Designing a minibinder for a sea star MIF4G domain-containing protein

The target, a MIF4G domain-containing protein from Asteroidea: MASARSLHAGLLSNETPNLRPTNYMGKGRGRGSRSKNTSNPSAPPGLVKKTDKEENAKNSPDEVEGNDAAPKAQENKLGLLDLLQTMCHQHPNQRIIELSPEDESAIVEKALESISTGEELRNLVLDIYNWTLQDPATTSCVASLCATLAKFEKDEVNFRSTLLKPLQEDFQSRDQWRKEKQTRWLSFVCFLCDLYALMKTAADGYLHILVEPVYSCLDQLLTDNEASDIQIEYATLKLKQLGKILQSNQPSQMELLMDNLRTRLLGPGTTAIGRLLLLESIELYASGWQFDDEAAKAYDELKQMTSEKA

The starting minibinder, 70 residues long: MSEIDRFVEQLPTPSAGYAELIDQVDEIEFDFYVDINDDSEEDRRAKRERKELRRRLKKKLAEARAAEAA

The target site combines a hydrophobic patch (Leu164, Leu167, Phe171, Leu207, Ile209, Leu210, Pro213) with polar residues such as Lys151, Arg160, Gln168, Gln172 and Thr201. The binder meets it mainly through its second helix and the following loop. All structures and outcomes here are computed predictions about the interface, not measurements.

1. What happens on changing the binder's glutamate 27 to serine? The mutant is expected to be a stronger binder and becomes the current lead. This second-helix position keeps touching the target's Ile209 but leaves Leu207 and His208, while the binder shifts so that its Gln24 hydrogen-bonds to the target backbone at Tyr206 and His208. Removing a charge from beside hydrophobic residues probably helps.

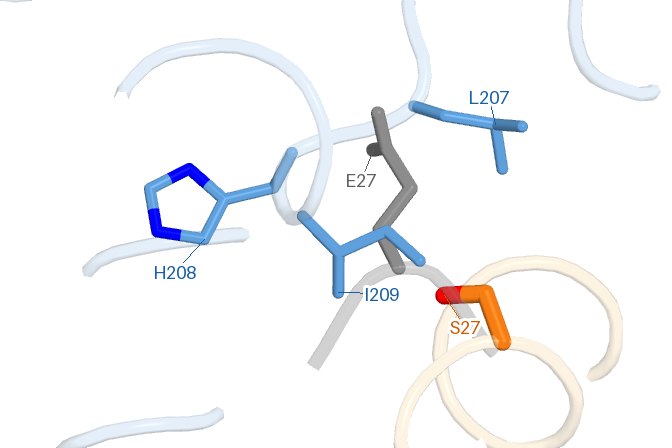
Glutamate 27 to serine, with the old side chain gray, the new one orange, and the target's Leu207, His208 and Ile209 blue. In every panel, a dashed line is a polar contact in that particular model; some don't hold up in repeat predictions, and the text doesn't count them.

2. How does glutamate 29 to serine fare? A much weaker binder is expected. Either residue at this loop position only grazes the target's Gln168, so local contacts do not explain the drop. The binder does shift, losing its Gln24 hydrogen bonds and the contact between its Phe32 and the target's Leu192.

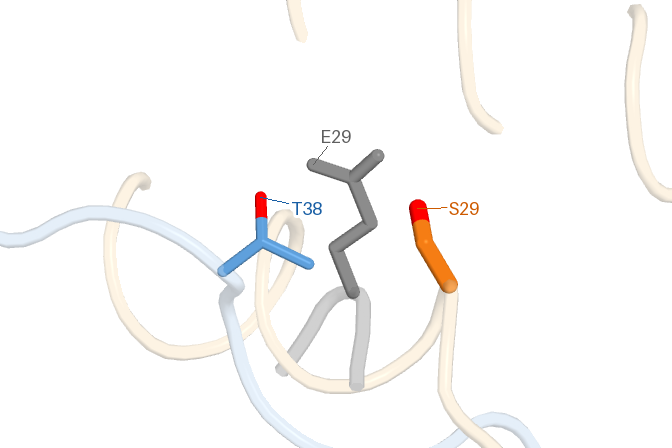
Glutamate 29 to serine, shown with the target's Thr38.

3. What about alanine 19 to lysine? This mutant is expected to bind far more weakly. The alanine, in the second helix, lightly brushes the target's Ala202, whereas the lysine version cannot be placed reliably. A long, charged side chain may not fit there.

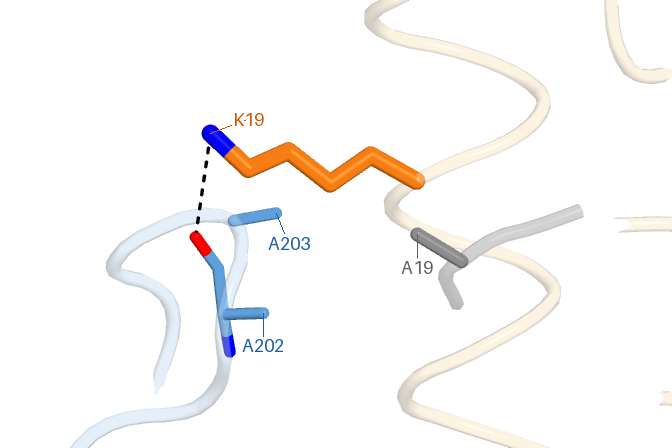
Alanine 19 to lysine, with the target's Ala202 and Ala203.

4. What comes of pairing glutamine 24 to glutamate with isoleucine 36 to glutamate? Predicted binding is much weaker, with no dependable arrangement of the complex. The binder's Gln24 touches the target's Leu7 and bonds to its backbone, while Ile36 rests on the target's Gln168 and Gln172. Glutamate lacks both glutamine's hydrogen-bond donor and isoleucine's hydrophobic bulk, so either mutation could be responsible.

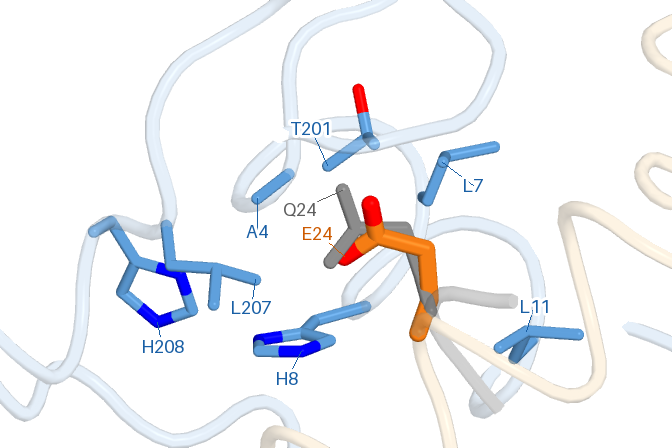
Glutamine 24 to glutamate, with target residues including Leu7, Leu207 and His208.

5. And tyrosine 33 to phenylalanine with valine 34 to glycine? The pair is expected to give a weaker binder. The new ring still lies against the target's Phe171, Glu212 and Pro213, but these loop positions lose the target's Pro21, Tyr24, Met25 and Gly32. The missing hydroxyl or glycine's flexibility may be the cause, and salt bridges regained with the target's Glu153 do not compensate.

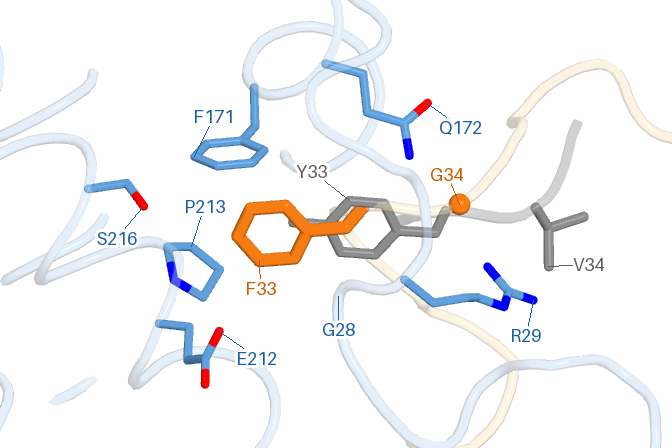
Tyrosine 33 to phenylalanine and valine 34 to glycine, with target residues including Phe171, Gln172 and Pro213.

6. What does tyrosine 33 to aspartate do? The result is a weaker predicted binder than the current lead. Aspartate keeps contact with the target's Tyr24 and Met25 but gives up Gly32, Phe171, Glu212 and Pro213. A short acid probably suits this partly hydrophobic, partly acidic surface poorly.

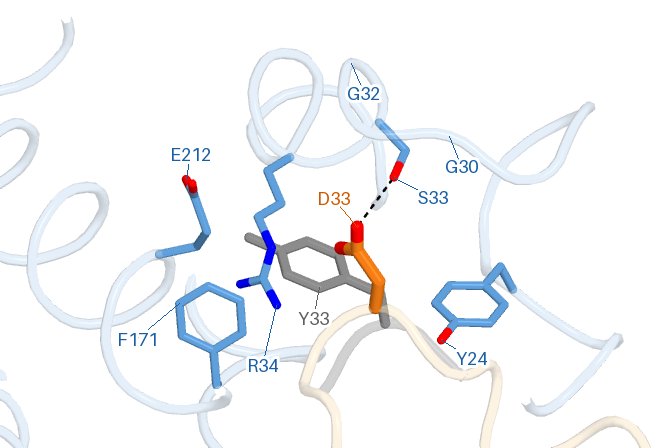
Tyrosine 33 to aspartate, with target residues including Tyr24, Phe171 and Glu212.

7. How does tyrosine 33 to serine compare? It is expected to be a far weaker binder than the current lead. All the tyrosine's contacts vanish, leaving a faint touch on the target's Gln172. A hydroxyl without the ring's reach and surface appears insufficient.

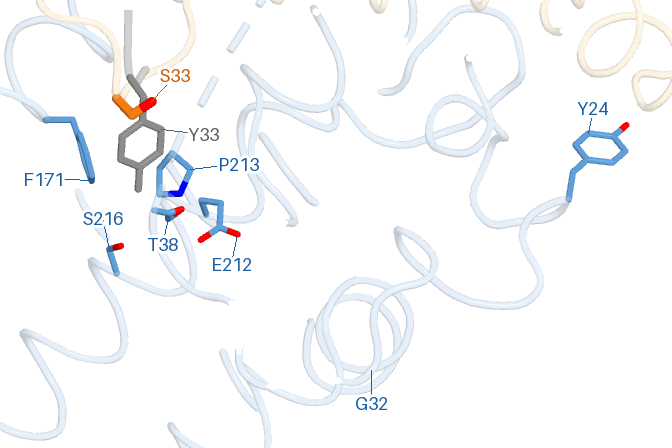
Tyrosine 33 to serine, with target residues including Tyr24, Phe171 and Pro213.

8. What follows from glutamine 10 to alanine plus arginine 50 to glutamate? Much weaker binding is expected, and the binder's placement becomes uncertain. Its Gln10, in the first helix, has no lasting target contact in the current lead, while Arg50, in the third, leans on the target's Leu19 and bonds to its backbone. That makes the charge reversal the likelier cause, though it is not tested alone.

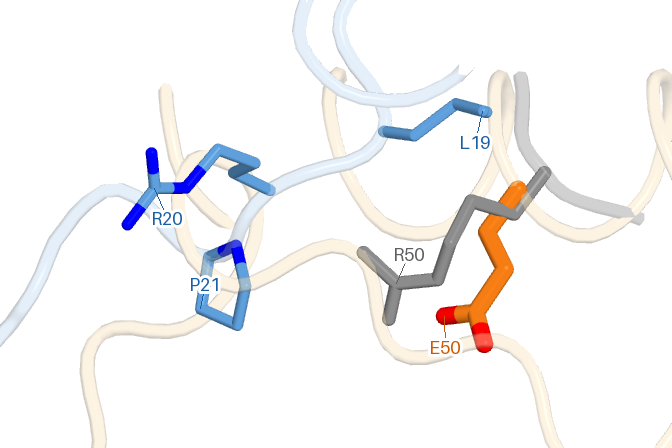
Arginine 50 to glutamate, laid onto the earlier design's pose, with the target's Leu19, Arg20 and Pro21.

9. What of tyrosine 33 to threonine alongside isoleucine 36 to threonine? This mutant is expected to be a weaker binder. Thr33 only skims the target's Glu212, and Thr36 hardly reaches its Lys165, Gln168 and Gln172. Both smaller side chains give up packing, and their effects cannot be separated.

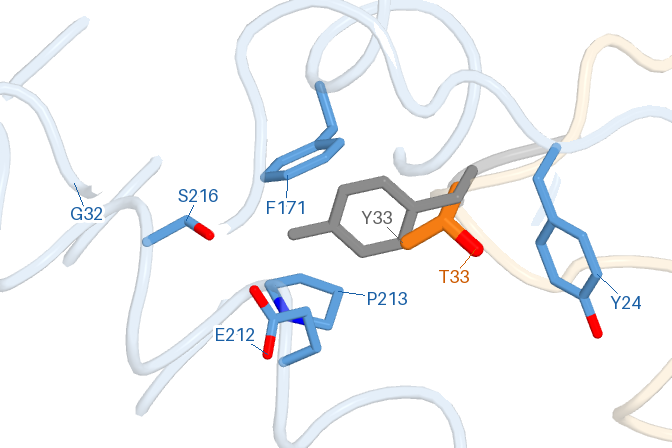
Tyrosine 33 to threonine, with target residues including Phe171, Glu212 and Pro213.

10. What is the effect of isoleucine 28 to tyrosine? The prediction is a much weaker binder. Isoleucine, at the end of the second helix, nestles against the target's Leu19 and Pro21, but the mutant finds no convincing fit. The larger ring may crowd this space.

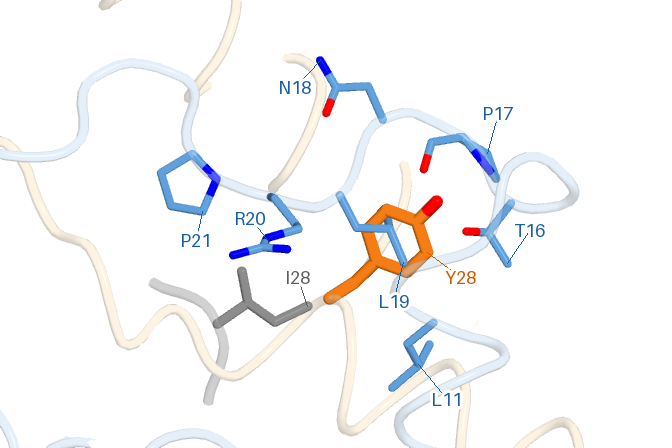
Isoleucine 28 to tyrosine, overlaid on the earlier pose, with target residues including Leu11, Leu19 and Pro21.

11. How do glutamate 20 to histidine and phenylalanine 32 to lysine work out? Together they are expected to weaken binding greatly, leaving no trustworthy pose. The binder's Glu20 hydrogen-bonds to the target's Thr201 and the backbone of Ala202 and Ala203. Its Phe32 sits among the target's Leu167, Phe171, Leu192, Leu210 and Pro213. Either disrupting those bonds or burying a charge could be costly.

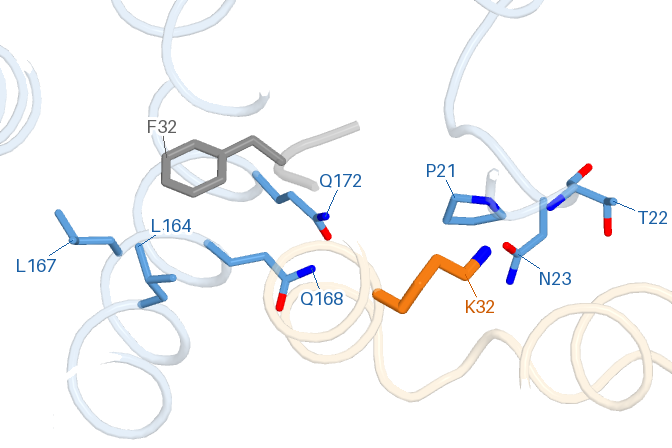
Phenylalanine 32 to lysine, overlaid on the earlier pose, with target residues including Leu164, Leu167 and Gln168.

12. What about arginine 6 to glutamate with glutamate 20 to arginine? A far weaker binder is expected, and its position is unresolved. The binder's Arg6 has no consistent target partner, so suspicion falls on position 20, without proof. Arginine cannot accept hydrogen bonds from backbone amides as glutamate can.

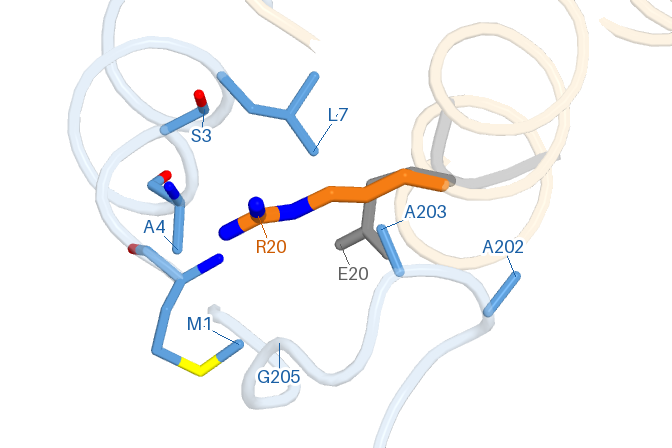
Glutamate 20 to arginine, overlaid on the earlier pose, with target residues including Ala202 and Ala203.

13. Where do phenylalanine 32 to tyrosine and aspartate 35 to isoleucine leave the design? It is expected to bind much more weakly, and no reliable complex emerges. Tyrosine would bring a hydroxyl into a hydrophobic pocket, while isoleucine might disturb the backbone bonding between the binder's Asp35 and the target's Asn23. Either could matter.

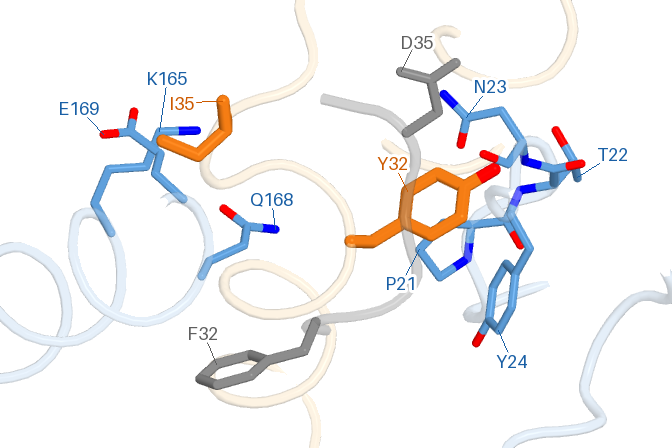
Phenylalanine 32 to tyrosine and aspartate 35 to isoleucine, overlaid on the earlier pose, with target residues including Asn23 and Gln168.

14. What results from serine 27 to leucine with aspartate 43 to alanine? A stronger binder is expected, and both mutations pass into the current lead. Leucine reaches the target's Leu207 as well as Ile209, while position 43, in the third helix, remains peripheral. The binder shifts, losing its Gln24 hydrogen bonds but gaining a salt bridge from its Asp26 to the target's Arg160. Hydrophobic packing without glutamate's charge plausibly explains the gain, though neither mutation is isolated.

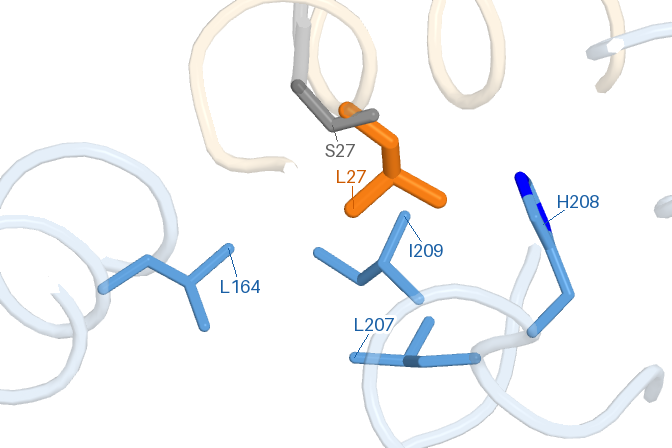
Serine 27 to leucine, with the target's Leu164, Leu207, His208 and Ile209.

15. And phenylalanine 32 to arginine with alanine 43 to isoleucine? Predicted binding falls sharply, with no credible placement. The binder's Ala43 only brushes the target's Thr22, so putting a charge into the pocket filled by Phe32 seems the likelier problem.

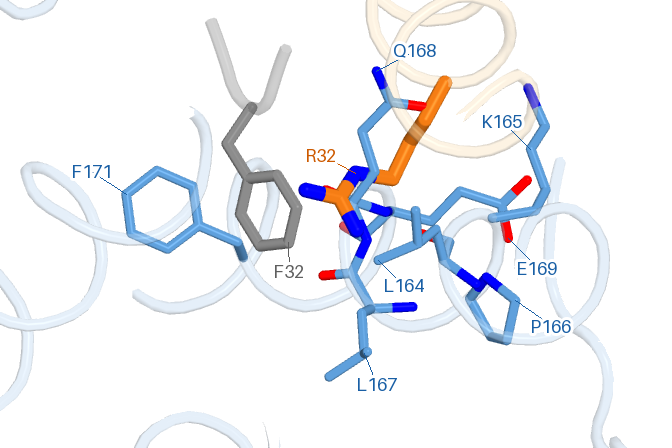
Phenylalanine 32 to arginine, overlaid on the earlier pose, with target residues including Leu167, Gln168 and Phe171.

16. How does serine 40 to asparagine turn out? The mutant is expected to be a weaker binder. This loop position loses only a slight touch on the target's Thr22, but the binder's Glu29, Phe32 and Tyr33 lose contacts with the target's Gln168, Leu192 and Met25, respectively. The effect may act indirectly, through loop shape.

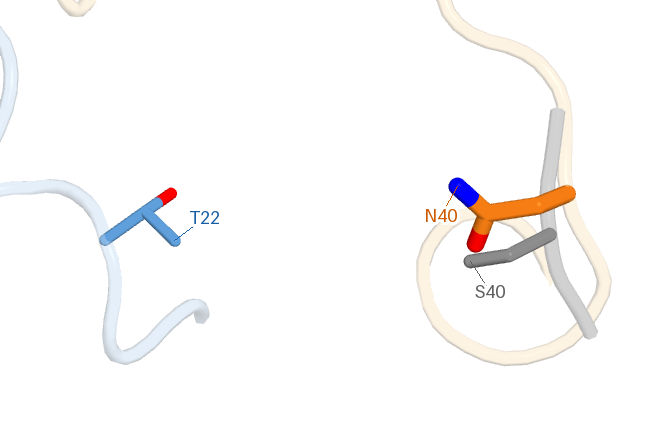
Serine 40 to asparagine, with the target's Thr22.

17. What does arginine 50 to tryptophan bring? Weaker binding is expected. Tryptophan settles against the target's Pro17, giving up arginine's packing and hydrogen bond at Leu19, and the binder's Tyr33 loses the target's Met25 and Lys27. Arginine's flexible reach toward the target backbone seems to suit this position.

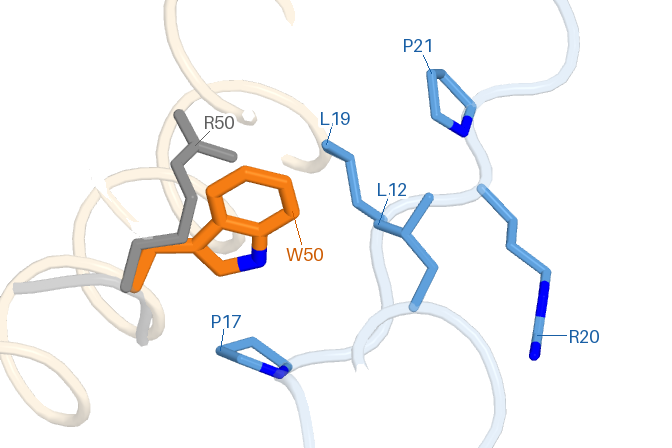
Arginine 50 to tryptophan, with target residues including Pro17 and Leu19.

The best design overall is mutant 14, which is expected to be a much stronger binder than the start. Its net mutations are glutamate 27 to leucine and aspartate 43 to alanine.

Its sequence: MSEIDRFVEQLPTPSAGYAELIDQVDLIEFDFYVDINDDSEEARRAKRERKELRRRLKKKLAEARAAEAA

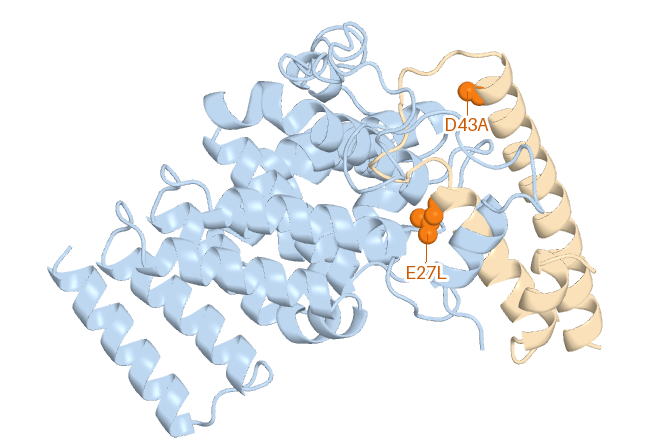
The whole final complex, with the target pale blue, the binder pale orange and the side chains that differ from the start as orange spheres.

What does this target want from a binder? The predictions favor an aromatic loop, with the binder's Phe32 in the target pocket around Leu167, Phe171 and Leu210, and its Tyr33 linking the target's Phe171 and Pro213 to the segment around Met25. The binder's Val34 and Ile36 add packing, though they are changed only in combinations. On the second helix, the predictions favor an uncharged residue at 27, leucine in the best design, facing the target's Leu207 and Ile209, along with isoleucine at 28 and a small residue at 19.

Around this core, the favored design uses its acidic Glu20 against the target's Thr201 loop, its Asp23 and Asp26 against the target's Arg160, and its Arg50 against the backbone of the target's Leu19. The predictions disfavor small polar residues at binder position 33, lysine at 19, tyrosine at 28 and tryptophan at 50, as well as combinations that put a charge or hydroxyl at 32 or remove the acid at 20. They also favor keeping the binder's Glu29 and Ser40, where light contact with the target does not mean freedom to mutate.